User: My target is an HMA domain-containing protein from Bacteroidales, possibly just one domain of it.

Target sequence: MKKYLLMACMLATAGNMIAKAPADTLTVTTLPQMHCQKCENKIKSNIRFVKGTKKIETSVDDQRVTIIYDGKKAKYEDYVAAFRKIGYEIKKK

Starting minibinder, 80 residues: SKLPGFTEKDMKELAKDLRKVAKKGDLDGLLKVVKKYVHEPEVIAKAKQLVELAKDDDVPAEETAEDIINIVLVAFDESS

Computed backbone of the complex, before any changes:
């Protein structure tokens, strides 16, 4: 009885924390590689304007750009084009 | 300089004011704060576009404030 109550509580809590609007995630690396915070800021300031983009996270240490977006409004090819405009090729991780 | 007369102090005050307004959920207030500190039309237009995108995509005002801070920071750094 306590085991089922604890499981139900954890599931209900996890369900509530997951019940936010759905979004897609794209994780890429860039060529040439990001080497400093100014590179990260340039990427964020330009890629943010792809319609449907919700959030961008960058890490030089991980050589990773993570993009949260609405998959009904944006697709991978939109990001490929946006990165190319600022001098980057991208690859999915 | 893309932001003539804009100093590091202005950048810090702008960021503080944007975050304060964003905690209230006031997306339109973000643009009013930008216009208080920034007079470059290209930067103002980008801030307006970010507010419009946030409305379209349900992006929280706090995230939109950080996006605007980054736009202004990039413009400031390009002048240095």
């Amino acid at each position: 009885m306590k085991k089922y109550l604890l499981m139900a509580c954890m599931l209900a809590t996890a369900g509530n924390m997951i019940a936010k609007a759905p979004a897609d995630t794209l994780t890429v690396t860039t060529l040439p590689q990001m080497h400093c915070q100014k590179c990260e800021n340039k990427i964020k300031s330009n890629i943010r304007f792809v319609k449907g983009t919700k959030k961008i996270e960058t890490s030089v240490d991980d050589q990773r750009v993570t993009i949260i977006y609405d998959g009904k409004k944006a697709k991978y090819e939109d990001y490929v084009a946006a990165f190319r405009k600022i001098g980057y090729e991208i690859k999915k991780k | 300089s893309k932001l003539p007369g804009f100093t590091e102090k202005d950048m810090k005050e702008l960021a503080k004011d944007l975050r304060k307004v964003a905690k209230k959920g006031d997306l339109d207030g973000l643009l009013k704060v930008v216009k208080k500190y920034v007079h470059e039309p290209e930067v103002i237009a980008k801030a307006k576009q970010l507010v419009e995108l946030a409305k379209d995509d349900d992006v929280p005002a706090e995230e939109t404030a950080e996006d605007i801070i980054n736009i202004v920071l990039v413009a400031f750094d390009e002048s240095s």

Where does the binder sit?

Model: The site is rich in positive charge. It spans target K38, N41, K42, K44, S45, R48 and F49 in helices, K54 and K55 in a strand, and K51, G52, T53 and K73 in loops. The binder faces it with helices 3 and 4 and the loop between them. All structures and binding outcomes here are computed, not measured.

User: Call the best design so far the template, and compare each variant with it. What does L50F do?

Model: Binder L50, in helix 3, rests against target R48 and F49. With phenylalanine, predicted affinity falls sharply. The variant cannot be placed reliably on the target, perhaps because the ring is too bulky for this space.

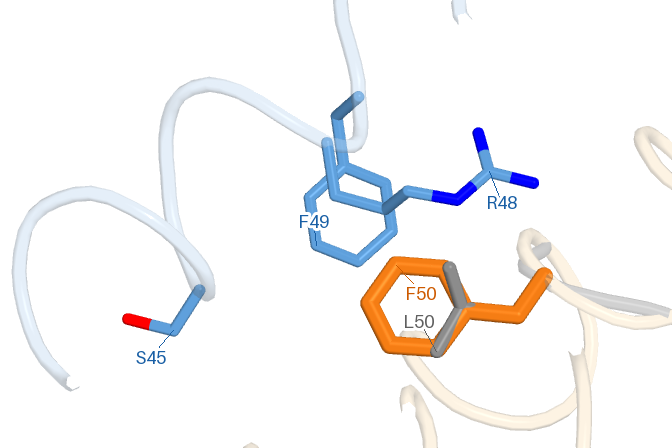
L50F overlaid on the template's pose near target S45, R48 and F49, with the old side chain gray, the new one orange and target residues blue. Throughout, dashed lines are the polar contacts of just the one model drawn; the text follows the consensus of the predictions, so the two can differ.

User: What about D56Y?

Model: Binder D56, in helix 3, makes a backbone hydrogen bond to target K73. The variant ranks far lower. Tyrosine keeps that bond and adds packing against K73, so the contacts do not explain the drop, though losing a negative charge near lysine may matter.

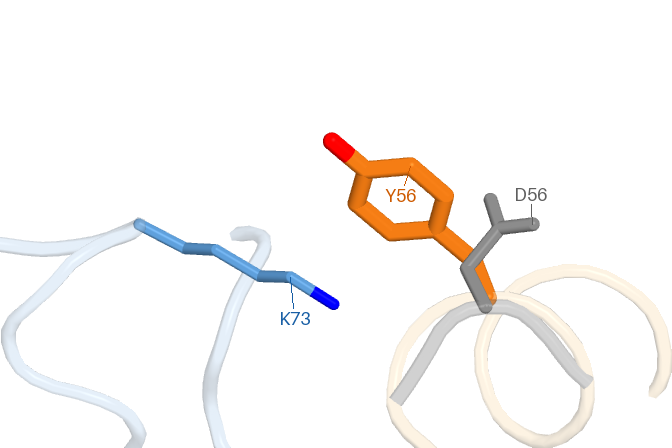
D56Y beside target K73.

User: And V59D, in the loop?

Model: Binder V59 lies against target K54. Aspartate is predicted to impair binding severely. It only grazes target R48 and K54. Binder V74 gains contact with target S45, but binder L53, D56 and D57 lose contacts with target F49, K73 and G52, respectively. Valine may help seat this whole stretch.

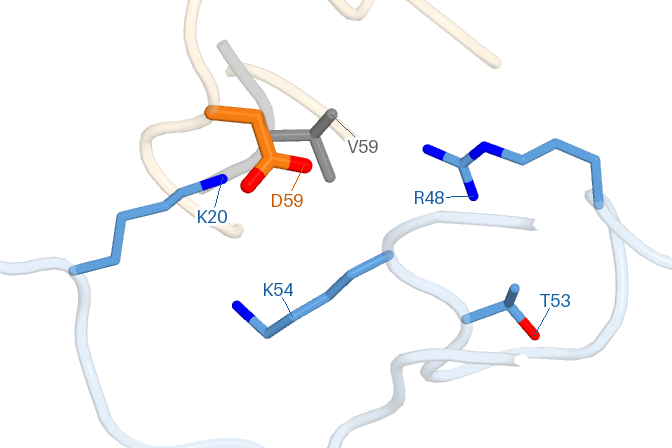
V59D with target K20, R48, T53 and K54.

User: How does K46E fare?

Model: Binder K46, in helix 3, touches target F49. Predicted binding is weaker with glutamate. The F49 contact survives, leaving the cause unclear, but a positive target evidently does not favor every added acid.

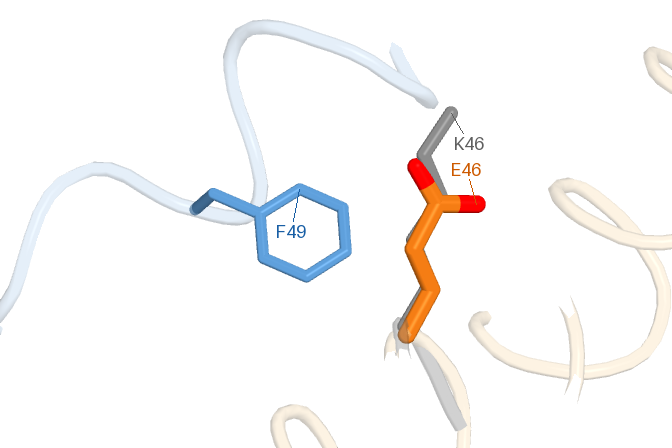
K46E next to target F49.

User: What happens with D67T?

Model: Binder D67, in helix 4, packs against target R48 and forms a salt bridge with it. This substitution is expected to hurt. Threonine keeps the packing without the bridge. Binder E63 also loses its bridge to target K55, and binder N70 its hydrogen bond to target N41. New contacts from binder L53 to target K51 and binder D57 to target K54 apparently cannot compensate.

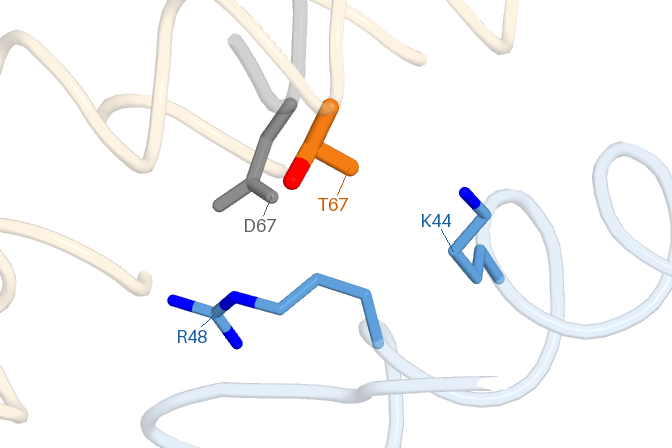
D67T with target K44 and R48.

User: And Q49M?

Model: Binder Q49, in helix 3, also leans on target F49. The variant ranks lower. Methionine still meets the ring, while binder D57 loses its packing against target G52, so a small shift in seating may be responsible.

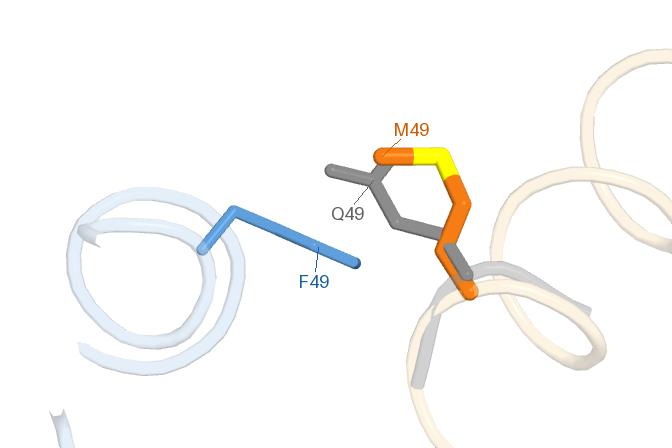
Q49M beside target F49.

User: What does V59K do?

Model: It replaces the binder loop valine that touches target K54, and predicted affinity falls steeply. No dependable bound arrangement emerges. Repulsion is plausible, but since aspartate also fares badly, losing the compact nonpolar side chain is the likelier shared cause.

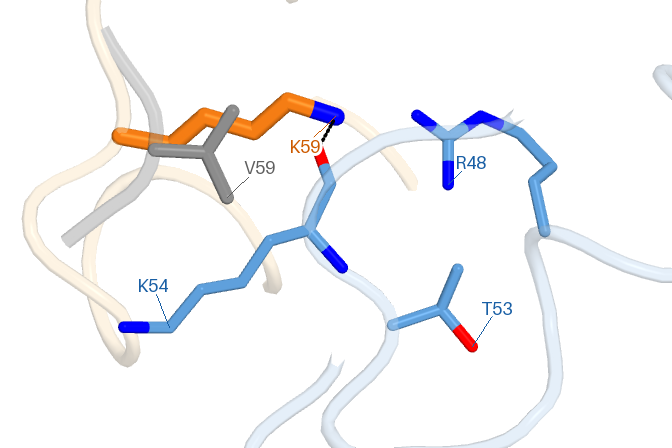
V59K with target R48, T53 and K54.

User: How about L53Y?

Model: Binder L53, in helix 3, sits against target F49. Tyrosine is predicted to improve binding, and this variant becomes the template. Y53 keeps the packing and hydrogen-bonds to the F49 backbone. An aromatic ring with a polar tip seems to suit this spot, even though binder D56 loses its bond to target K73 and binder D57 its packing against target G52.

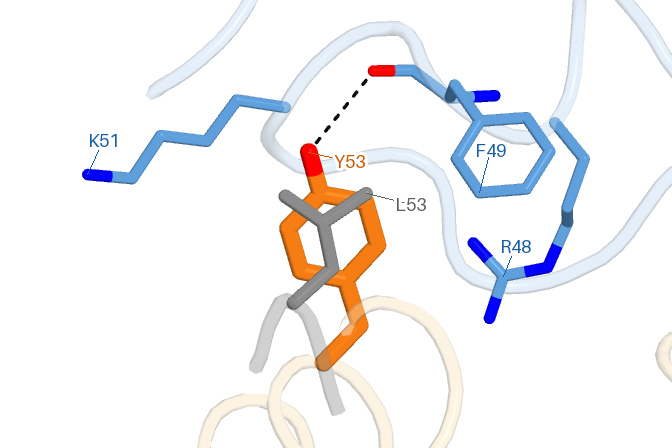
L53Y with target R48, F49 and K51.

User: What about K46V?

Model: Binder K46 contacts target F49. With valine, predicted binding is much weaker, and the binder's placement becomes uncertain. A short, branched side chain may fail to reach the ring, which lysine and glutamate both do, or may unsettle the helix.

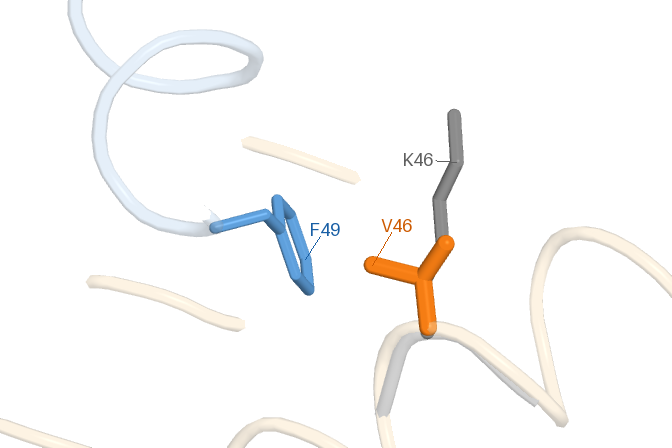
K46V overlaid on the template's pose beside target F49.

User: And L50V?

Model: Binder L50 spans target R48 and F49. Predicted affinity falls. Valine reaches only F49, binder Y53 loses its hydrogen bond, and binder I71 loses contact with target S45. Together with L50F, this suggests a space sized for leucine.

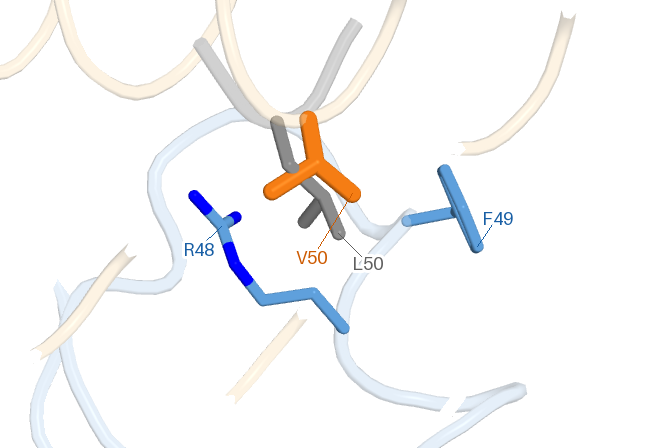
L50V with target R48 and F49.

User: What does E63Q do?

Model: Binder E63, in helix 4, lies along target K55 and forms a salt bridge with it. The variant ranks higher and is the new template. Glutamine keeps the packing without the bridge. The contacts do not explain the gain, though exposed salt bridges often contribute little because water competes for both charges.

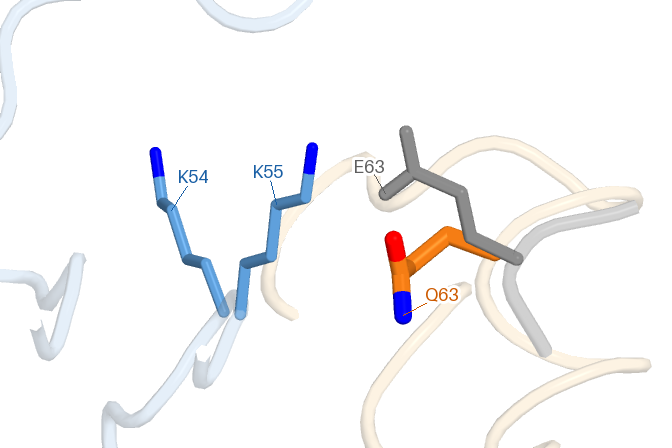
E63Q near target K54 and K55.

User: And Q63W at the same position?

Model: Binder Q63 rests on target K55. Predicted affinity rises, so W63 is carried forward. Tryptophan also packs against K55, and its broad ring probably covers more of the lysine's hydrocarbon stem. Binder D57 gives up a contact with target K54.

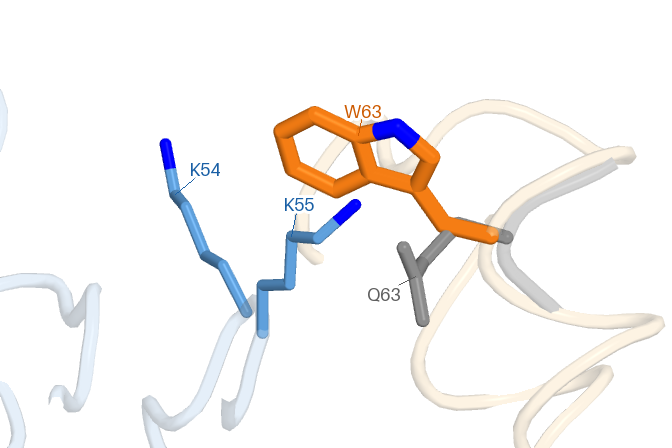
Q63W near target K54 and K55.

User: How does D67E fare?

Model: Binder D67 holds target R48 through packing and a salt bridge. Glutamate is expected to hurt considerably. Both interactions persist, and binder D57 regains contact with target K54, so no lost contact accounts for it. The extra methylene may strain the pairing.

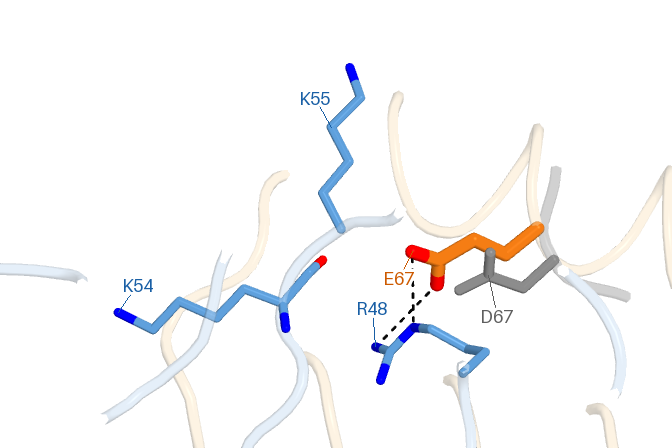
D67E with target R48, K54 and K55.

User: What about W63Y?

Model: Binder W63 lies against target K55. The tyrosine variant ranks far lower. It still touches K55, which suggests that an aromatic ring alone is insufficient and that tryptophan's size or shape matters.

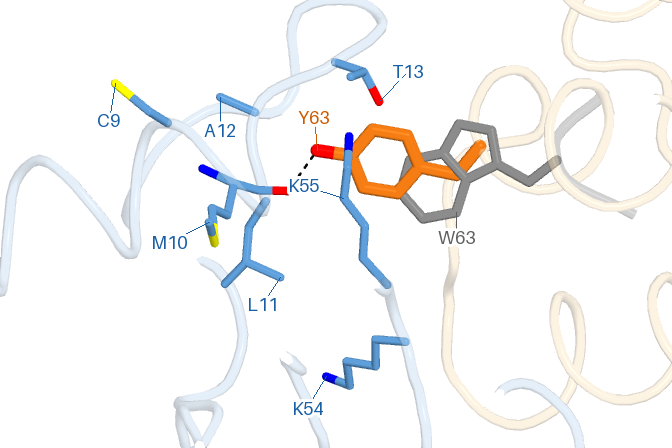
W63Y with target C9, M10, L11, A12, T13, K54 and K55.

User: And Y53D?

Model: In the current template, binder Y53 packs against target F49. Aspartate is predicted to impair binding. It makes no lasting contact with the target, probably being too short and polar to lie on the ring as leucine and tyrosine do.

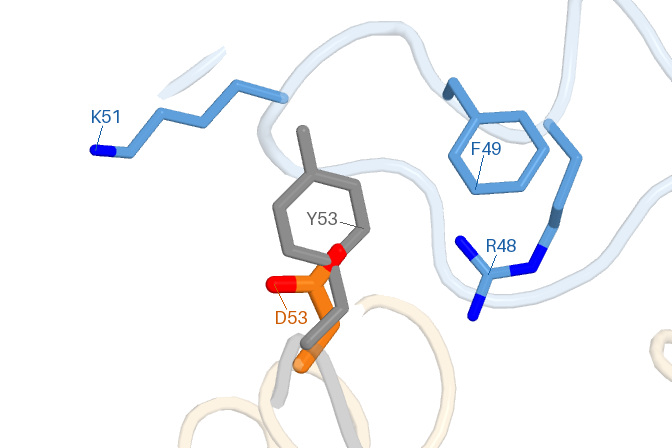
Y53D with target R48, F49 and K51.

User: What does V59D do on this template?

Model: Binder V59 still touches target K54, and predicted binding is again much weaker. This time aspartate forms a salt bridge with K54, which apparently cannot replace valine's nonpolar packing.

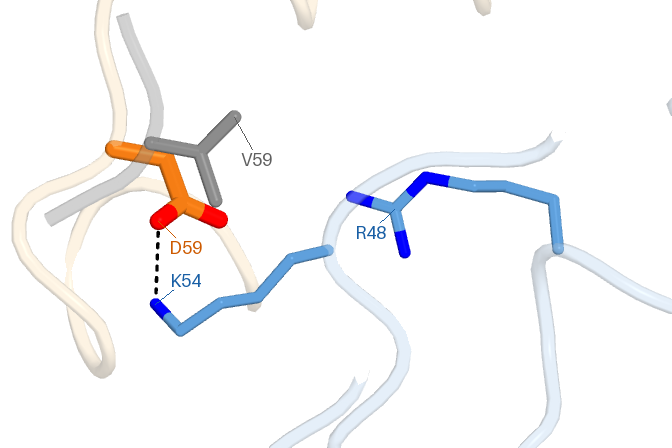
V59D beside target R48 and K54.

User: How about D77Q?

Model: Binder D77, in helix 4, only brushes target K38. The variant ranks lower. Glutamine packs against K38, but the added contact may be worth less than aspartate's longer-range attraction to this positive surface.

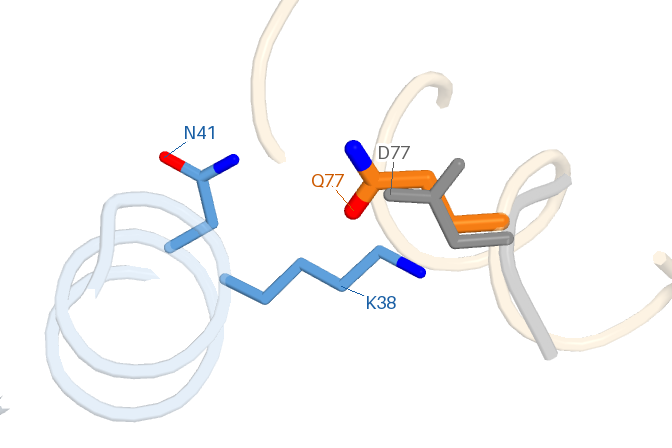
D77Q with target K38 and N41.

User: Which design is best overall?

Model: The one carrying L53Y+E63W, with position 63 reached by way of glutamine. It ranks far higher than the start, and its interface is predicted with confidence.

Final sequence: SKLPGFTEKDMKELAKDLRKVAKKGDLDGLLKVVKKYVHEPEVIAKAKQLVEYAKDDDVPAEWTAEDIINIVLVAFDESS

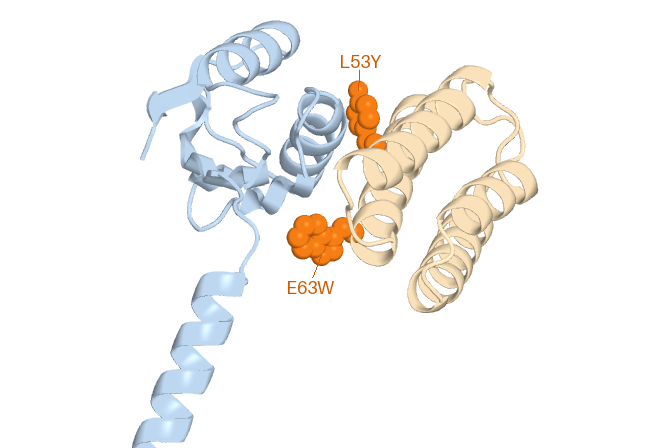
The final complex, with the target pale blue, the binder pale orange and side chains that differ from the start as orange spheres.

User: What does this target want from a binder?

Model: The predictions favor a close-fitting cluster around target F49, made of binder K46, Q49, L50, Y53 and I71. Among the residues tried, that means a long lysine at 46, glutamine at 49, a medium-sized leucine at 50 and an aromatic tyrosine at 53. Target K54 and K55 appear best treated as packing surfaces, met by a compact valine at binder 59 and a broad tryptophan at 63.

Negative charge is favored at particular places: binder D67 pairs with target R48, and aspartates 56 and 77 outrank their replacements. Binder D57 pairs with target K73, while binder N70 and V74 meet target N41, though these positions, like I71, are not varied.

The predictions argue against either charge at binder 59, resizing 50, shortening 46 or 53, and lengthening or neutralizing 67. Despite the target's many lysines, adding an acid at the expense of good packing is expected to hurt.